User: What surface of the IS66 family accessory protein TnpB does this nanobody cover?

Target: MGIEAVCGAAESKSGMYWVVGASVDFRCGAERLLMQVREVLGRNPLDGSAFVFRNRRSNRIKVLRVDAQGVWLATRRLHEGRFCWVSALEPMASLTRRQFRWLCAGVDWQRLSASLPLEMQV

Starting nanobody: QLQLVESGGGLVQAGGSLRLSCTASGSNYRMGWFRQGPGKEREFVAVISRSGGFPYYVDSVKGRFTISRDNAKNTLYLQMNSLKSEDTAVYYCAATEEGSILEAKYWGKGTRVTVSS

Predicted complex (target, then binder):
Amino acid sequence: MGIEAVCGAAESKSGMYWVVGASVDFRCGAERLLMQVREVLGRNPLDGSAFVFRNRRSNRIKVLRVDAQGVWLATRRLHEGRFCWVSALEPMASLTRRQFRWLCAGVDWQRLSASLPLEMQV
Amino acid sequence: QLQLVESGGGLVQAGGSLRLSCTASGSNYRMGWFRQGPGKEREFVAVISRSGGFPYYVDSVKGRFTISRDNAKNTLYLQMNSLKSEDTAVYYCAATEEGSILEAKYWGKGTRVTVSS
């Protein structure tokens, strides 16, 4: 089960791609993360949206997505370095699909977004 | 309309503690704290579920700050321990019925916290 399965092709046009700003305890399973999304962050995890979380060191991510058949929770760890993350000043932010895929791939998506025209980032 | 009144701000030495309160005129809201330091943008600090069972914090305050609520009194709290000069800010209470706290509709006037070194 690869991260591309949860970060890849848009199954729903109404779904959003959310990055959660603050780190979470990576001992949390899918059910706890779903409750945080629903109860604390105030987003509907059942609308096809994907949510990415990081650990404190930013060297691991978890991607949460619900589809018609169940719940995906994919984990990725970098051998070296850190995932490029949004400012910790916000609880969460939306990304374009391309930005989300770059983030999950471990790419410096903020630098890439700044150097590309907006219409190429969709 | 929902009214939010903060209290508990003041001057405290670094390493000290303060407890902020926010009394709401109504119930059943997701509530949180934001702050704005001198010359800075307003930033998220913490949010808590309607029940009070699920807190969420910005990383810079984890382990030092505790958000809680007393639903019988419609009061939100922020216990701030191990305060640092960077915590100096006006602290705002925010509330929303639906959606993310980022889109909060109701705001208090704020309470000032100054941490001296």

Model: It covers the target's helix from Met35 to Leu41, the loop just after it, a patch around Ala22 and Ser23, and the loop from Ala88 to Met92. Every structure and binding outcome here is computed, and none is measured. Numbering runs sequentially along each chain, with no antibody scheme.

User: Take each swap as made on the nanobody, in the best design so far, and kept only if it improves on it. With Tyr56Gln, does the binder become less sticky?

Model: Yes, it is predicted to be far less sticky. Tyr56 lies against target Val20, Ala22, Val40, Leu41 and Pro91, and hydrogen bonds to the backbones of Ala22 and Pro91. The mutant has no reliable bound arrangement, but glutamine probably cannot fill this largely nonpolar site as an aromatic ring does.

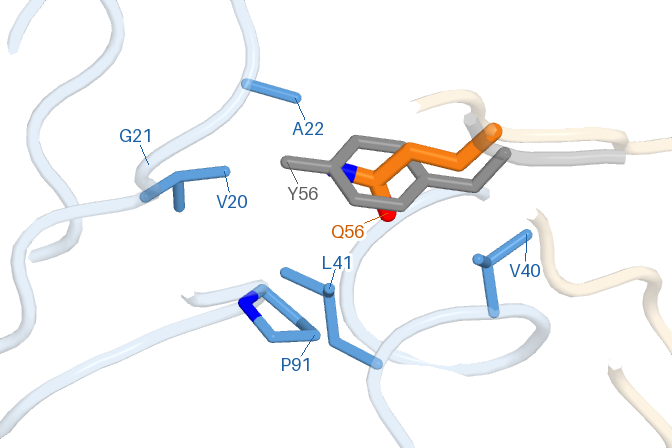
Tyr56Gln, with the old side chain gray, the new one orange, and target residues including Val20, Ala22, Val40, Leu41 and Pro91 blue. Dashes in these pictures mark polar contacts in a single prediction; the discussion ignores those that don't recur across predictions.

User: What would you expect from Glu103Gln?

Model: Expect weaker binding. Glu103 forms a salt bridge with target Arg43, and glutamine has a similar shape without the charge. That loss is the likely cause, although the mutant cannot be placed on the target with confidence.

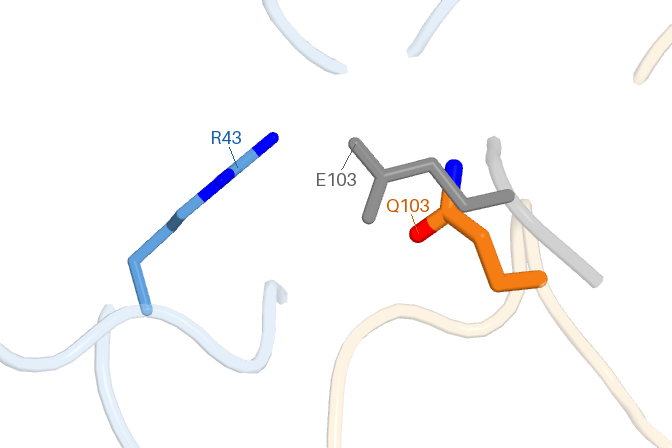
Glu103Gln beside target Arg43.

User: Would binding suffer with Leu102Trp?

Model: No, it is predicted to hold steady. Leu102 rests on target Glu90, Pro91 and Met92, while tryptophan rests only on Pro91. The larger ring brings no apparent advantage, so leucine stays.

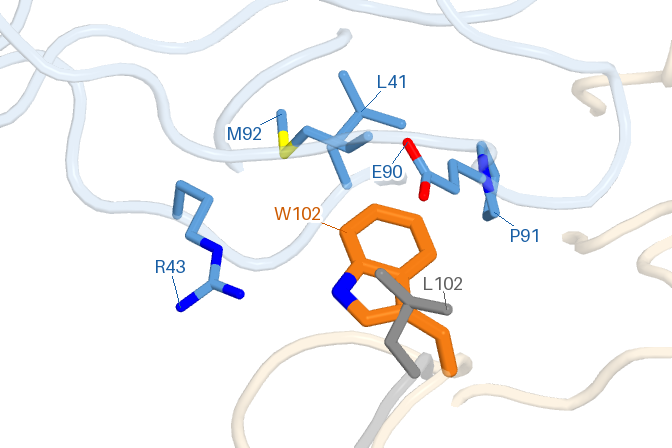
Leu102Trp near target Glu90, Pro91 and Met92.

User: Does Ser100Tyr make the binder less sticky?

Model: Yes, less sticky in the prediction. Ser100 only grazes target Leu41, Gly42 and Arg43. A bulky ring may be hard to accommodate there, but the mutant's placement is too uncertain to show it.

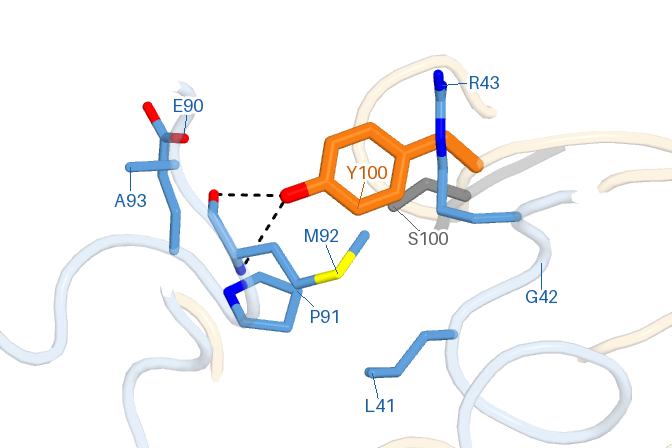
Ser100Tyr near target Leu41, Gly42, Arg43 and Met92.

User: What should I expect from Phe54Leu?

Model: Expect stronger binding, and this mutant becomes the best design so far. Both side chains sit against Met35, Glu39 and Val40 on the target helix. Since the partners are unchanged, the contacts alone don't explain the gain. The smaller, branched leucine may fit the helix surface better than a flat ring while remaining hydrophobic.

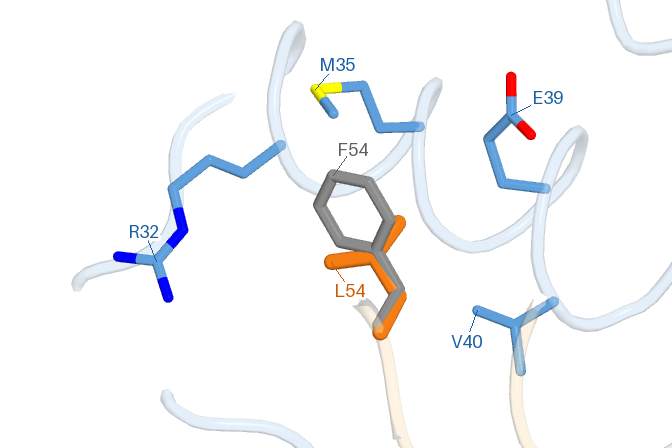
Phe54Leu with target Met35, Glu39 and Val40.

User: With Leu54 in place, would binding suffer from Glu103Gln?

Model: Yes, predicted binding suffers greatly. The salt bridge to target Arg43 gives way to a glancing contact. This swap loses in both backgrounds, which suggests that the negative charge itself matters.

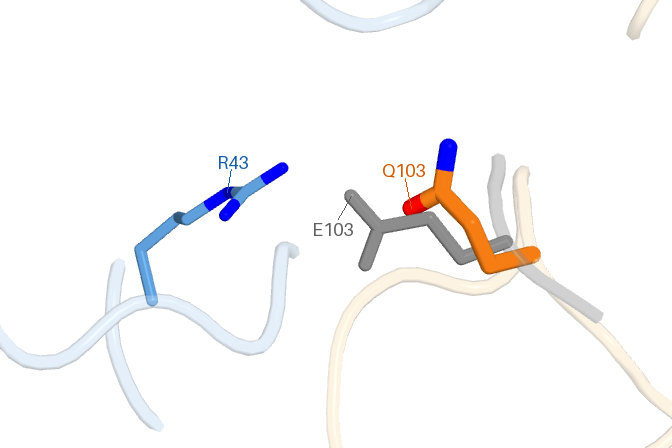
Glu103Gln with target Arg43.

User: Is the Glu98Asp mutant less sticky?

Model: Yes, it is modelled as less sticky. Aspartate keeps the charge on a shorter side chain, and neither residue has a lasting contact with the target. The contacts leave this loss unexplained.

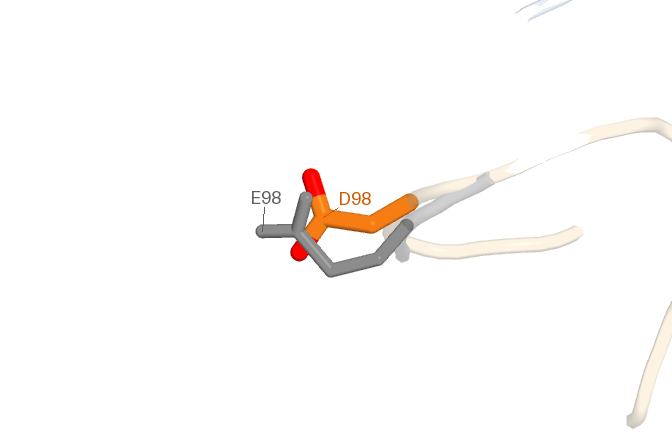
Glu98Asp, with no target residue close enough to draw.

User: What would you expect if Ser100Pro were applied?

Model: Expect weaker binding in this design. Proline settles against target Arg43, where serine just brushes Leu41, Gly42 and Arg43. Proline also restricts the backbone and removes its amide hydrogen, which may cost more here than the new contact returns.

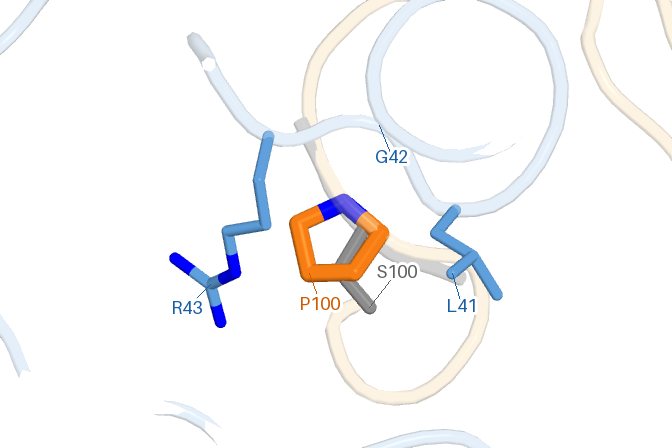
Ser100Pro beside target Leu41, Gly42 and Arg43.

User: Would Ser100Leu hurt binding?

Model: Yes, computed binding falls sharply. Leucine leans on target Arg43, but binder Glu103 loses its salt bridge to that arginine, and binder Arg30 loses its hydrogen bond to the backbone of target Glu39. The local contact seems to come at the expense of more valuable polar ones.

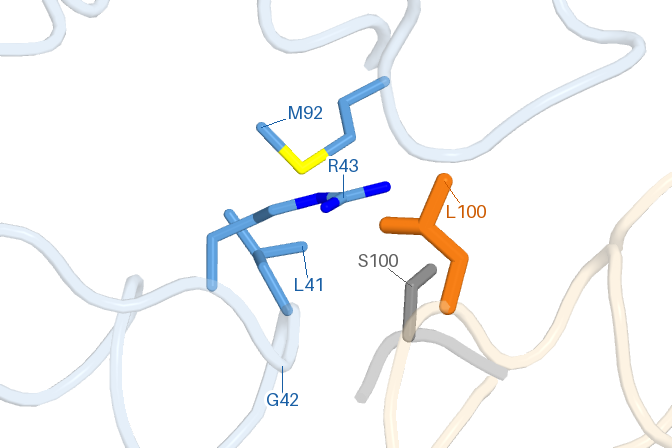
Ser100Leu with target Leu41, Gly42, Arg43 and Met92.

User: Does the binder become less sticky with Ser100Glu?

Model: Yes, it is predicted to be less sticky. Glutamate could in principle pair with target Arg43, but it forms no salt bridge and only skims target Gly42. Having an opposite charge nearby does not guarantee a pairing.

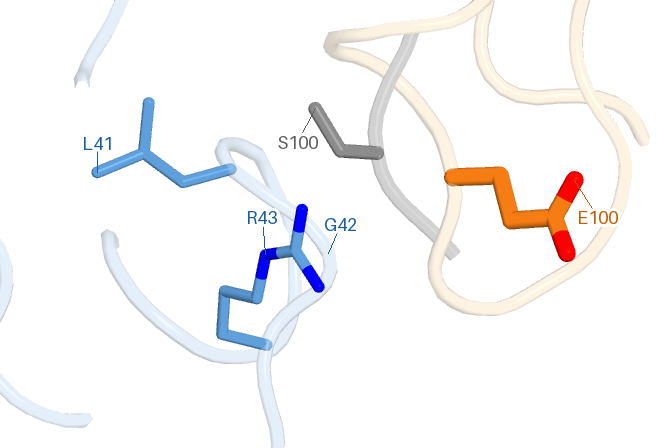
Ser100Glu near target Leu41, Gly42 and Arg43.

User: What do you expect from Gly99Ser?

Model: Expect much weaker binding. Both residues make only faint contact with target Gly42, so the contacts don't account for it. Glycine allows backbone angles and tight spacing that other residues resist, and this binder loop may need that.

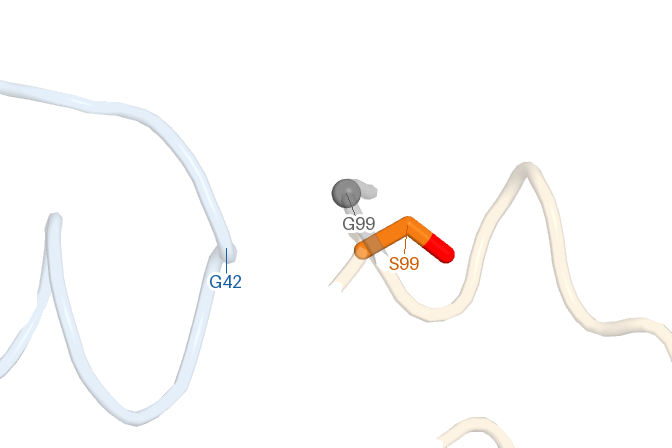
Gly99Ser beside target Gly42.

User: If Leu54Asn were made, would binding suffer?

Model: Yes, badly, according to the prediction. Of leucine's target partners, asparagine keeps Glu39 and loses Met35 and Val40. The whole binder also shifts: its Glu43 and Phe44 lose their hold on target Leu89, including Phe44's backbone hydrogen bond. Binder Phe44 trades target Glu90 for Val40, and binder Val47 meets target Glu39 and Val40. Asparagine is close to leucine in size but polar, so hydrophobic contact here probably helps fix the binder's orientation.

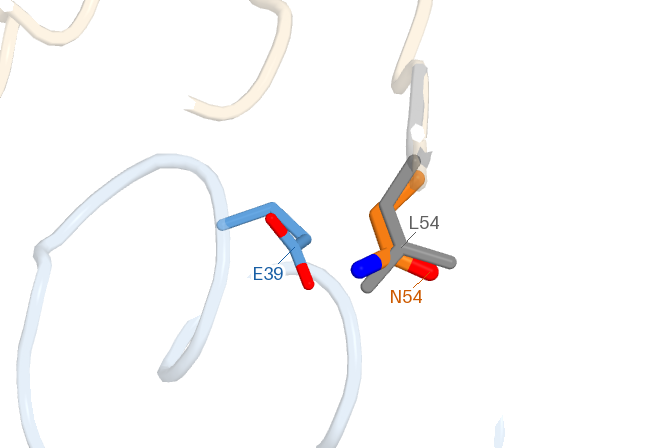
Leu54Asn near target Glu39, with the old binder laid onto the new pose.

User: Does Leu102Asn leave the binder less sticky?

Model: No, it is predicted to be stickier, and the swap joins Leu54 in the best design so far. Asparagine gives up target Met92, stays against Glu90 and Pro91, and adds a hydrogen bond to Glu90. An amide can donate such a bond and leucine's side chain cannot, which plausibly explains the gain.

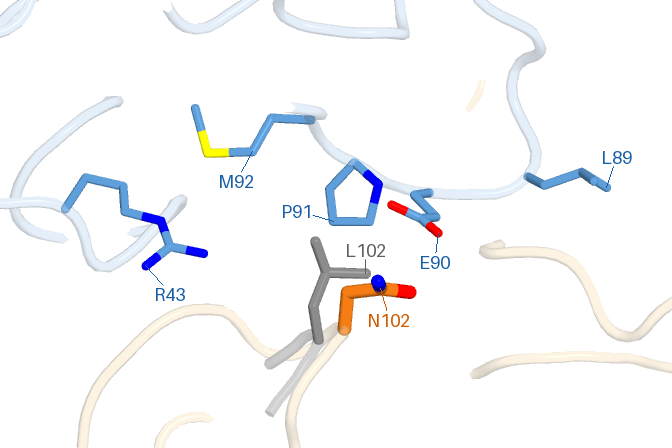
Leu102Asn with target Glu90, Pro91 and Met92.

User: With Asn102 present, what would you expect from Ser100Pro?

Model: Expect stronger binding this time, so Pro100 is carried forward. Serine lightly touches target Leu41, Gly42, Arg43 and Pro91, while proline lies against Arg43. Proline makes that same contact alongside Leu102, where it loses, so the contact doesn't explain the reversal. The backgrounds differ only at binder position 102, and perhaps asparagine favors a loop shape that proline can stabilize.

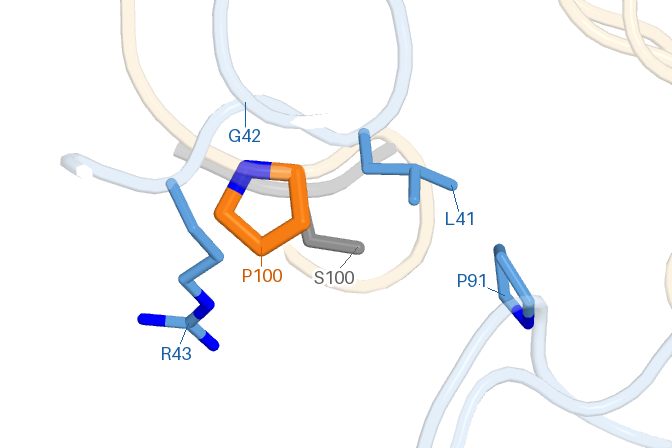
Ser100Pro with target Leu41, Gly42, Arg43 and Pro91.

User: Would binding suffer with Pro100Trp?

Model: Yes, modelled binding drops steeply. Tryptophan keeps target Arg43 and also reaches Trp18 and Met92, so touching more of the target is not enough. As with tyrosine and leucine here, hydrophobic bulk may strain the loop or disturb its neighbors.

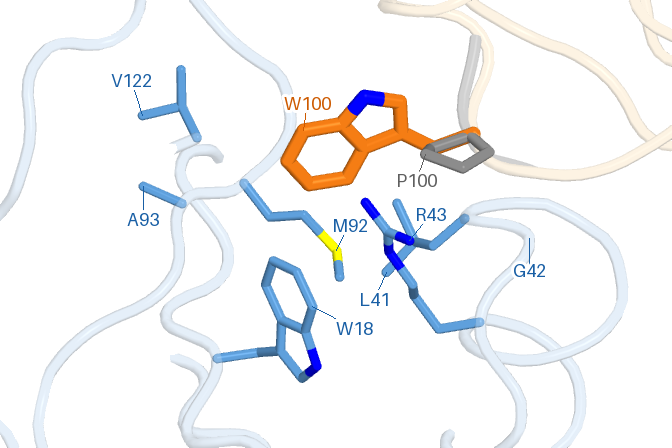
Pro100Trp near target Trp18, Arg43 and Met92.

User: Is the binder less sticky with Pro100Gln?

Model: No, it is predicted to be about equally sticky, so proline stays. Glutamine lies along target Arg43 and Met92 and hydrogen bonds to the Met92 backbone. A flexible, neutral side chain appears to fit, though its added contacts bring no net gain.

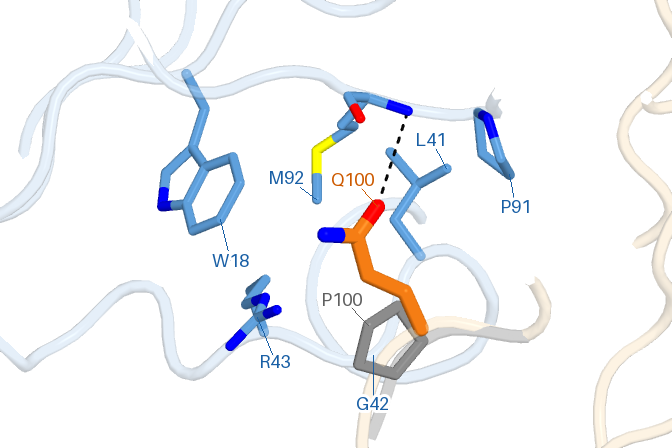
Pro100Gln near target Arg43, Pro91 and Met92.

User: What would you expect of Glu97Arg?

Model: Expect roughly unchanged binding, and Glu97 stays. Neither residue engages the target consistently, which may be why even a charge reversal is tolerated.

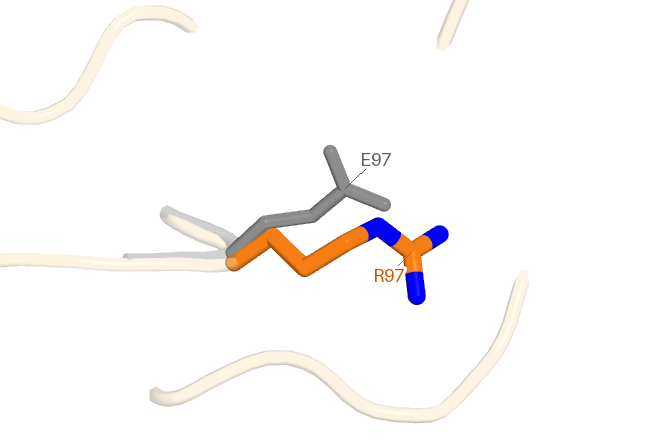
Glu97Arg, with no target residue near enough to show.

User: Would Pro100Gly harm binding?

Model: No, it is computed to hold about level, and proline again stays. Glycine only grazes target Leu41, Gly42 and Arg43. That it matches proline suggests that neither proline's rigidity nor its contact with Arg43 is essential.

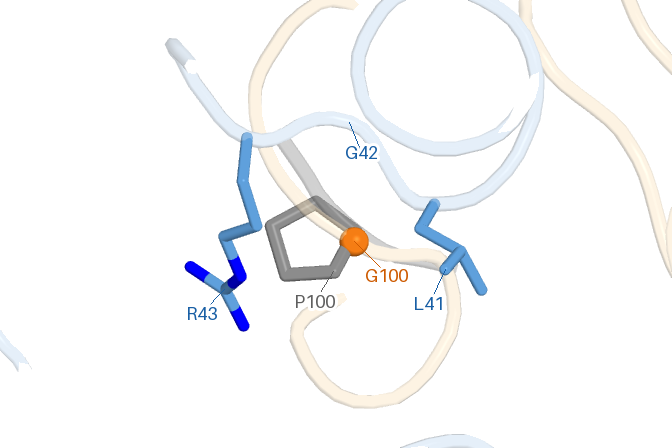
Pro100Gly beside target Leu41, Gly42 and Arg43.

User: With Ser49His, does the binder become less sticky?

Model: Yes, far less sticky in the prediction. Histidine sits against target Glu39 as serine does, but packing changes elsewhere. Binder Val58 gains target Ala88, while binder Arg30, Leu54 and Asp59 lose their packing against target Val40, Glu39 and Ser23, respectively. The larger ring probably acts as a wedge where only a small side chain fits.

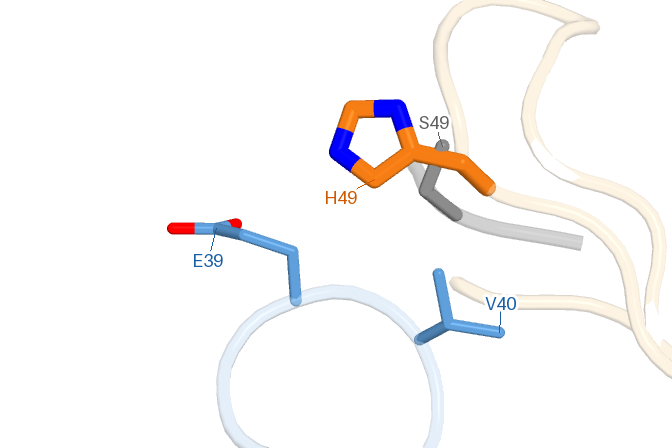
Ser49His with target Glu39 and Val40.

User: Which design is best overall?

Model: It is Phe54Leu/Ser100Pro/Leu102Asn, which is predicted to bind far better than the start and has a confidently modelled interface.

Its sequence is: QLQLVESGGGLVQAGGSLRLSCTASGSNYRMGWFRQGPGKEREFVAVISRSGGLPYYVDSVKGRFTISRDNAKNTLYLQMNSLKSEDTAVYYCAATEEGPINEAKYWGKGTRVTVSS

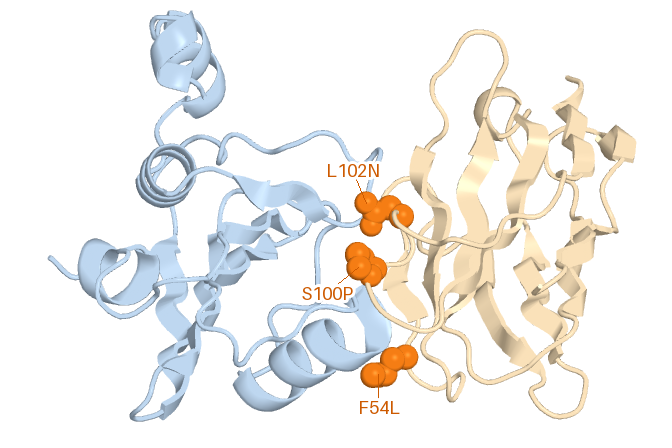
The whole final complex, with the target pale blue, the binder pale orange and the side chains that differ from the start as orange spheres.

User: What does this target want from a binder?

Model: The predictions favor a hydrophobic center with well-placed polar contacts around it. Binder Tyr56 spans the nonpolar site around target Val20, Val40, Leu41 and Pro91, and binder Leu54 covers the helix better than phenylalanine or asparagine. Binder position 103 needs a negative charge for target Arg43, and position 102 does best with asparagine bonding to target Glu90.

Other modelled contacts are untested by swaps. Binder Arg30 bonds to the backbone of target Glu39 and Val40, and binder Phe44 pairs backbones with target Leu89. Binder Asp59 and Lys62 bond to target Ser23, with Asp59 also forming a salt bridge to target Arg54.

On the binder, the predictions also favor keeping Ser49 small and leaving Glu98 and Gly99 alone. With Asn102 present, proline, glycine and glutamine serve about equally at position 100. The swaps they argue against are polar amides at 54 or 56, loss of the charge at 103, and bulky hydrophobic side chains at 100.